Researcher: The site on this YqiA/YcfP family alpha/beta fold hydrolase from Zhongshania combines an exposed strand with neighbouring helices and loops. A minibinder has to satisfy backbone hydrogen-bonding groups while fitting among both greasy and charged side chains.

The target sequence is: MKVIFSHGLESGPWGSKIKYLASIAIEMGWDVDSIDYSGIRNPDDRVNKLLEYLNQEKQPFLLCGSSMGGYVSVVASKYKKPLALFLMAPALYLPGYREQIFAPNGRVTIIHGVSDDVVPFENSQRFVREHLETELHLIESDHRLNDSLEVVGKVFKHVLENLSQADKN

The 83-residue starting binder is: MFFNRDEDQEVTVEKDGETKTIRAPQVPPDPPVGSRQTIVNKEGEAAIMARVESYEISEDEKTAVIRAEDGSIVTLRAVPKKR

Co-folded model of the target and the binder:
């Protein structure tokens, strides 16, 4: 089983948040990869890059996306079914993004800071209204979630544990 | 709908005769029916709600009661922030 990370617009594939979550996944026996979207500013071109990657992937995978990478992961999941999605402050329902109606495949977990001034946390609440199986974690943090990495890590670990238990069944 | 950012809330979860209360920032008091939402404070304490069946907001808008599919009852009560 593999975790595939998608970073946000202004970050890179191995920022501190992705490195931290990758270490948790590796410790739990998961393979990890993080796609480098540097130089691609258009979110729908990033979706195409992720889909190209997933066409070659033979393992069951979890998509983990932050901000724009959350949007990219959700859109790609329509065409390539993951085990689950783990989304951090996902850039959903924002002006200028092509997709404004979502059809994810796989169970979605979202973490969103209540003080996020880039992507309103209410956009994740809207996503829940449209996709009722979504688990939403509202935490006392901003868009970057850096002050709450321990909480993010706990939720991420729990998602991986549940998928590992379901695989044994 | 925006919440009072100058106040907190006490989130009390009652399930199977056990009760847990945490203090957390306020969020909109009307969670989607059928949703599952967790609220986490700065200390990392979490109030986990099972799938929502109904909610009721008091006339003074200081208290809300959420009933969940597993029989749990979640009470939200507006409180002043601690300083």
């Amino acid at each position: 089983m593999k975790v595939i990370f998608s970073h946000g617009l202004e970050s890179g594939p191995w920022g501190s948040k992705i490195k931290y979550l990758a270490s948790i996944a590796i410790e739990m026996g998961w393979d990890v990869d993080s796609i480098d979207y540097s130089g691609i500013r258009n979110p729908d071109d990033r979706v195409n890059k992720l889909l190209e990657y997933l066409n070659q992937e033979k393992q069951p995978f979890l998509l983990c996306g932050s901000s724009m990478g959350g949007y990219v992961s959700v859109v790609a999941s329509k065409y390539k079914k993951p085990l689950a999605l783990f989304l951090m402050a996902p850039a959903l329902y924002l002006p200028g993004y092509r997709e404004q109606i979502f059809a994810p495949n796989g169970r979605v977990t979202i973490i969103h800071g209540v003080s996020d001034d880039v992507v309103p946390f209410e956009n994740s609440q809207r996503f829940v209204r449209e996709h009722l199986e979504t688990e939403l974690h509202l935490i006392e943090s901003d868009h970057r979630l850096n002050d709450s990495l321990e909480v993010v890590g706990k939720v991420f670990k729990h998602v991986l544990e549940n998928l590992s238990q379901a695989d044994k069944n | 709908m925006f919440f009072n950012r100058d106040e907190d809330q006490e989130v009390t979860v009652e399930k199977d005769g056990e009760t847990k209360t945490i203090r957390a920032p306020q969020v909109p008091p009307d969670p989607p029916v059928g949703s599952r939402q967790t609220i986490v404070n700065k200390e990392g304490e979490a109030a986990i709600m099972a799938r929502v069946e109904s909610y009721e907001i008091s006339e003074d808008e200081k208290t809300a009661v959420i009933r969940a599919e597993d029989g749990s009852i979640v009470t939200l009560r507006a409180v002043p922030k601690k300083r």

How do they meet?

Modeller: The binder's third strand pairs with the target's, with R36, T38 and V40 making backbone hydrogen bonds along target L136, L138 and E140. Binder P25, V27, P28 and P32 rest against the adjoining surface. All structures and outcomes here are computed predictions of the interface, not measurements.

Researcher: What does P32F/G34F do, in a loop and the start of the third strand?

Modeller: It ranks lower than the starting design. P32 lies against target R129, and G34 only grazes target L132. The mutant has no reliable placement, so its contacts are unknown. Two large rings may crowd this turn, but neither can be blamed alone.

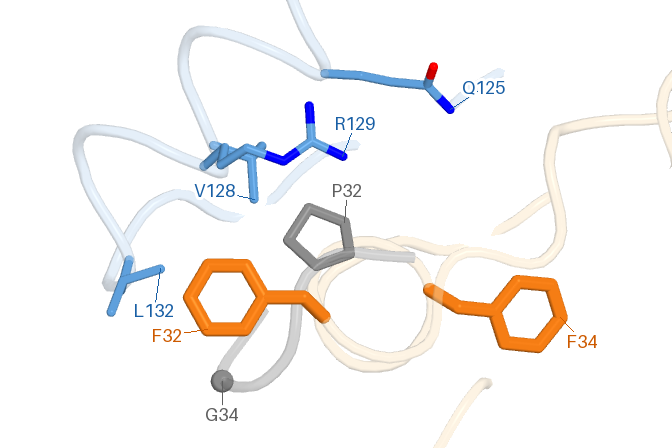
P32F/G34F near target Q125, V128, R129 and L132, with old side chains in gray, new ones in orange and target residues in blue. Only one of the repeated predictions is pictured each time, with dashes for its possible hydrogen bonds; the text counts only contacts that most of the models share.

Researcher: And R36K/R51Y, on the third and fourth strands?

Modeller: The ranking is essentially unchanged, so the starting design stays. R36 sits near the target's positive R107, whereas K36 forms a salt bridge with target E135 and keeps the backbone bond to L136. Meanwhile, Y51 gives up the salt bridge from R51 to target E133. Gain and loss may cancel.

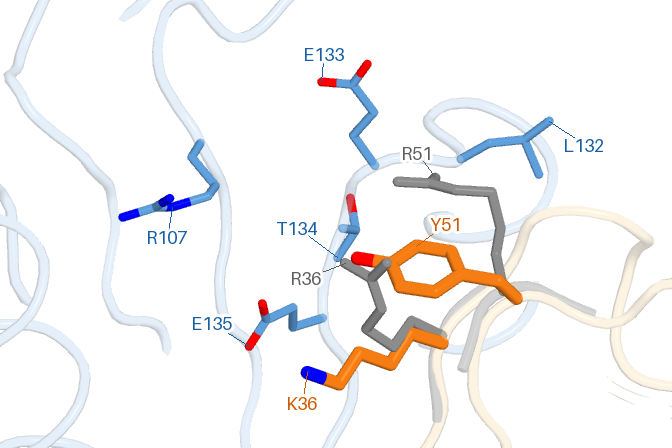
R36K/R51Y beside target R107, E133 and E135.

Researcher: What about P25E, on the second strand?

Modeller: This mutation is predicted to weaken binding. Proline rests on target V114 and E140, while the glutamate mutant cannot be placed with confidence. Putting a negative charge beside another acid and a nonpolar valine is a plausible cause.

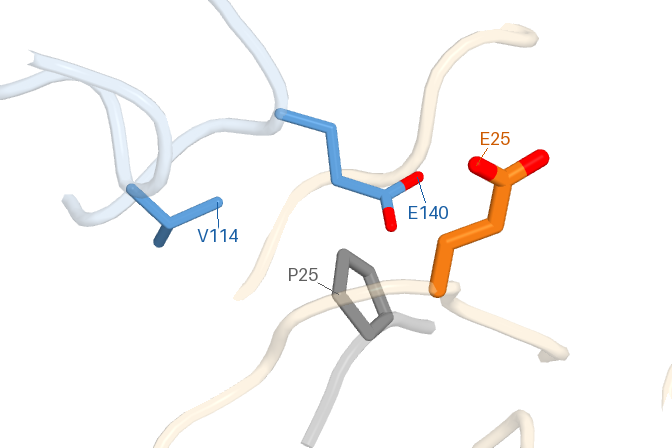
P25E beside target V114 and E140.

Researcher: How does V40I fare, in the pairing strand?

Modeller: It ranks higher and becomes the current lead. Both residues bond to the backbone of target L138 and E140 and pack against I139 and V151. Isoleucine keeps the branched shape that suits a strand, and its extra carbon probably fills that hydrophobic patch better. The gain comes despite losing the backbone bond between binder R36 and target L136.

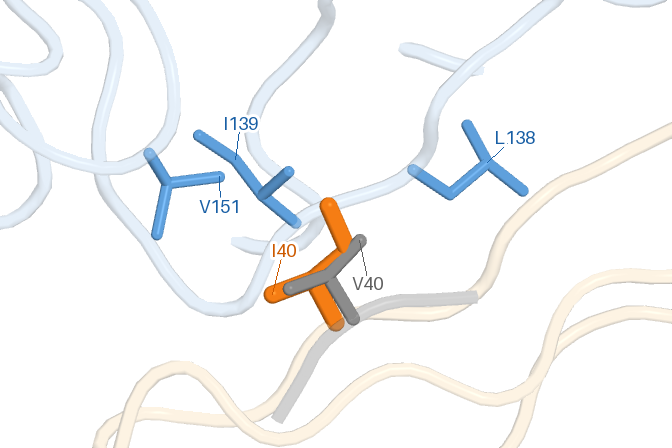
V40I beside target L138, I139 and V151.

Researcher: Take I22F/K42A, in the second strand and the loop after the third.

Modeller: The pair is predicted to strengthen binding, and both join the current lead. Position 22 has no consistent target contact either way. A42 keeps lysine's packing and backbone hydrogen bond with target E140, so these need no positive charge. Elsewhere, binder P28 gains contact with target Q125 and R36 recovers its backbone bond, while Q37 loses a hydrogen bond to Q125. The binder may settle differently, but the credit cannot be divided.

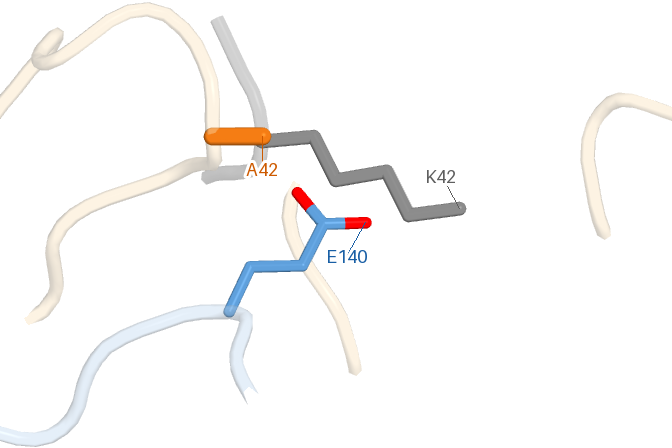
K42A beside target E140.

Researcher: What happens with G34S, where the third strand begins?

Modeller: It ranks below the current lead. Serine, like glycine, only brushes target L132. Binder Q37 regains its bond to target Q125, and I39 and I40 pick up packing, while P28 loses touch with Q125. These contacts do not clearly explain the drop, though glycine's backbone freedom may matter.

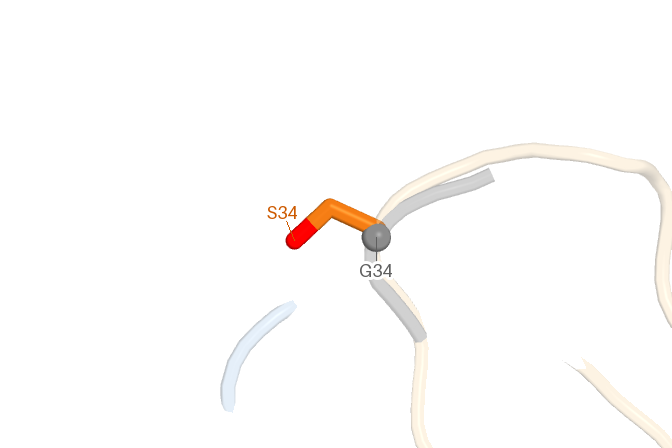
G34S, with no target residue close enough to be drawn.

Researcher: And T38K, midway along that strand?

Modeller: Predicted binding weakens sharply. T38 bonds to the backbone of target L136 and L138, and in the current lead it both packs on and hydrogen-bonds to H137. The lysine mutant yields no trustworthy pose. A long, charged chain probably cannot replace a compact residue that favors strands and offers a short-reach hydroxyl.

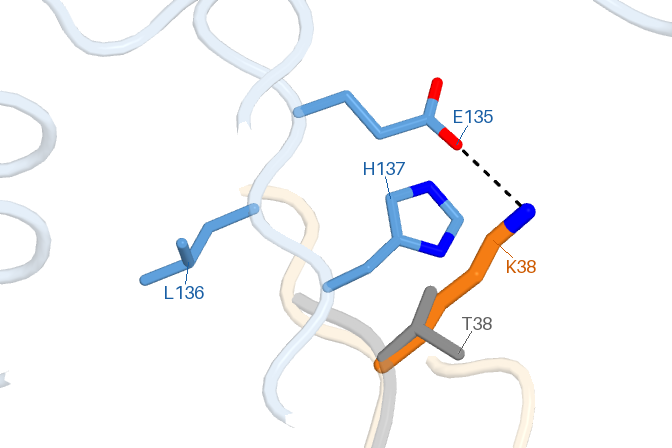
T38K beside target E135, L136 and H137.

Researcher: What does I40T do, further along?

Modeller: It ranks lower. Threonine keeps the backbone bonds and still meets target I139 and V151, but binder R36 loses packing on target E135 and T38 loses its hydrogen bond to H137. With isoleucine ahead of both valine and threonine, this patch seems to reward the larger nonpolar side chain.

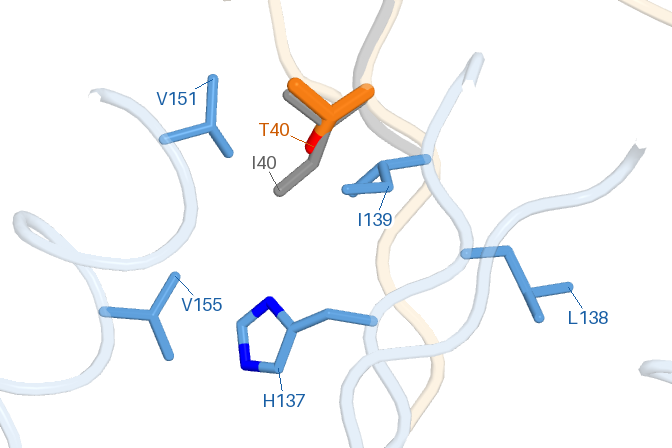
I40T beside target H137, L138, I139 and V151.

Researcher: How about Y55R, on the fourth strand?

Modeller: This one is predicted to strengthen binding and is carried forward. Neither tyrosine nor arginine touches the target consistently. Binder F3 newly packs on target F121, so the effect may be indirect, but the contacts at position 55 do not account for it.

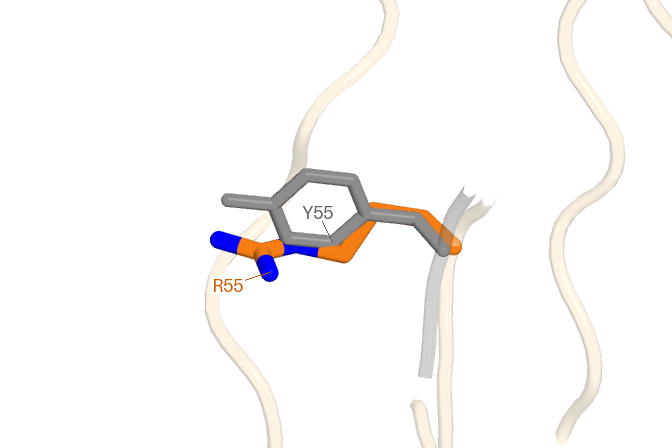
Y55R, with no target residue near enough to be shown.

Researcher: What about R5L, in the loop near the binder's N-terminus?

Modeller: It ranks far lower than the current lead. R5 forms a salt bridge with target E122, whereas leucine merely skims V114. A greasy side chain seems poorly suited to a spot beside that acid.

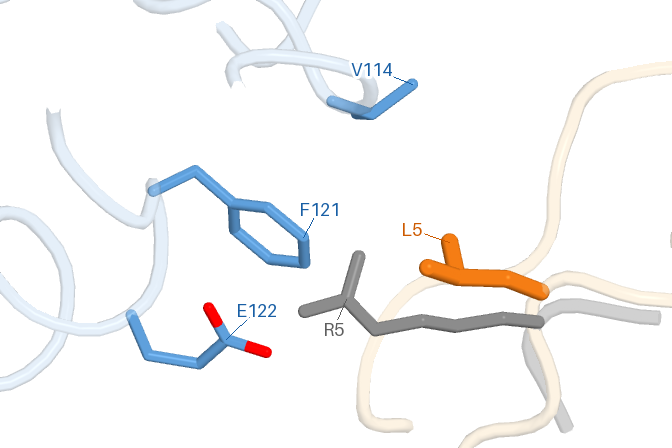
R5L near target V114, F121 and E122.

Researcher: And R5K at the same position?

Modeller: The ranking holds about level, and arginine stays. Lysine makes no lasting target contact, so losing the salt bridge cannot alone explain the leucine result. Keeping a positive or water-friendly side chain may matter more than that particular pairing.

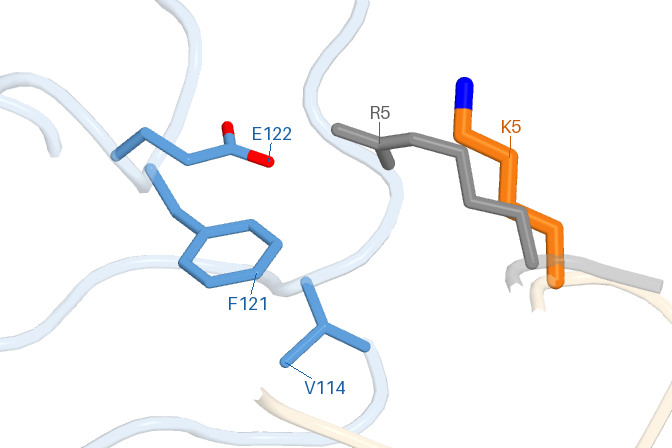
R5K near target V114, F121 and E122.

Researcher: What comes of R36H/R51K, on the third and fourth strands?

Modeller: Together they rank higher, and both enter the current lead. H36 keeps the packing on target E135 and the backbone bond to L136, without arginine's like charge near R107. However, K51 loses the salt bridge to target E133 and itself approaches R107. Binder P32 also gains contact with target L132. Relief of repulsion at position 36 could help, but the charge changes are mixed and neither mutation is tested alone.

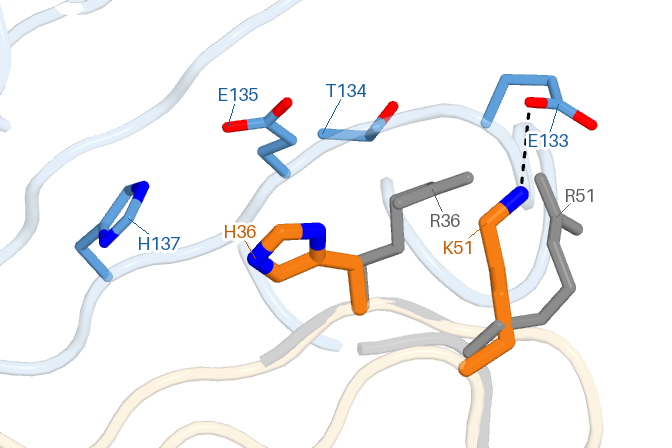
R36H/R51K beside target E133, T134, E135 and H137.

Researcher: How does P28F/N41D do, in the proline-rich loop and the end of the third strand?

Modeller: It is predicted to weaken binding greatly. P28 nestles against target F121 and Q125, and N41 lightly touches target E140. The mutant's position is too uncertain to read contacts from. Phenylalanine could overfill the space, aspartate could repel E140, or both.

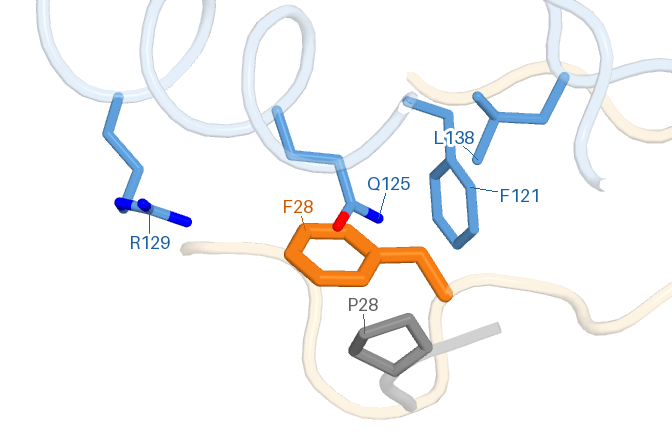
P28F laid onto the earlier design's pose, near target F121, Q125, R129 and L138.

Researcher: And P32Y/Q37T, in that loop and the pairing strand?

Modeller: The mutant falls far down the ranking. Y32 keeps packing on target R129 and adds a hydrogen bond to it, but loses proline's contact with L132. T37, like glutamine, lies against target L138. The new bond does not rescue the pair. Losing proline's rigidity might matter, though position 37 could also be responsible.

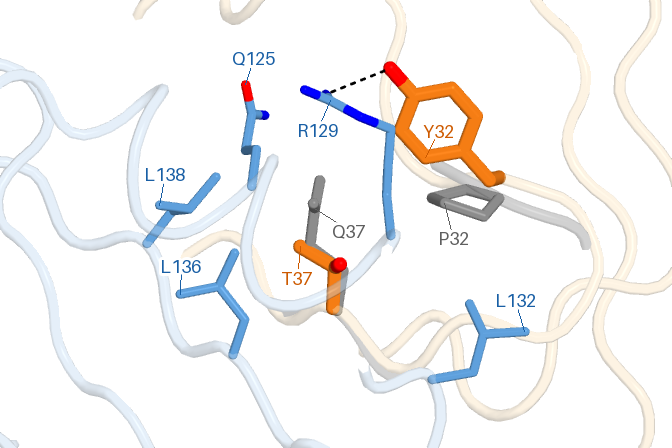
P32Y/Q37T near target Q125, R129, L132 and L138.

Researcher: What about I39F, also in the pairing strand?

Modeller: It ranks lower. I39 hardly reaches target L138, while phenylalanine packs against both L138 and V114. Binder Q37, though, shifts from target L138 to L136. The ring may gain its contacts by displacing a well-placed neighbour.

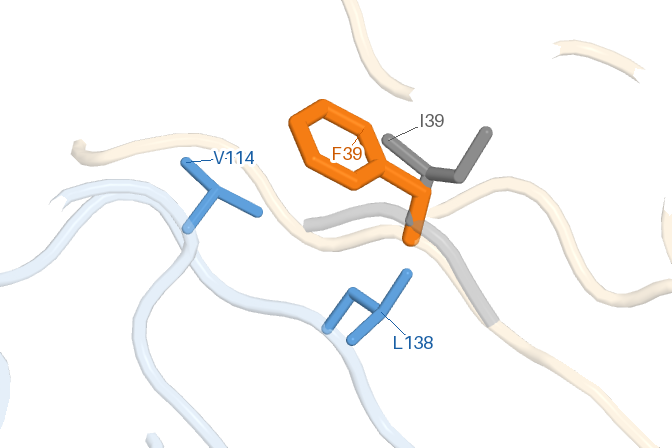
I39F beside target V114 and L138.

Researcher: Which design comes out best overall?

Modeller: The one carrying I22F/R36H/V40I/K42A/R51K/Y55R. It ranks far higher than the start, and its interface is predicted with confidence.

Its sequence is: MFFNRDEDQEVTVEKDGETKTFRAPQVPPDPPVGSHQTIINAEGEAAIMAKVESREISEDEKTAVIRAEDGSIVTLRAVPKKR

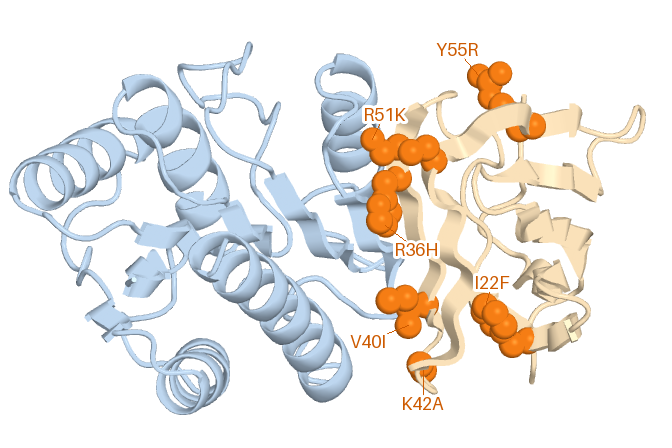
The final complex, with the target in pale blue, the binder in pale orange and side chains that differ from the start as orange spheres.

Researcher: So what does this target want from a binder?

Modeller: The predictions favor a strand paired with target L136, L138 and E140 through binder positions 36, 38 and 40. They favor threonine at 38 beside target H137, and isoleucine at 40 against I139 and V151. Histidine at 36 and alanine at 42 fit, though each arrives with a partner mutation. Alongside, binder P25, V27, P28 and P32 cover the target's V114, F121, Q125, R129 and L132, and position 5 suits arginine or lysine near target E122.

They disfavor an acid at 25, lysine at 38, threonine at 40, leucine at 5, serine at 34 and phenylalanine at 39. Aromatic replacements for the loop prolines also look risky, although those appear only in paired mutations. An extra contact is no guarantee of better predicted binding.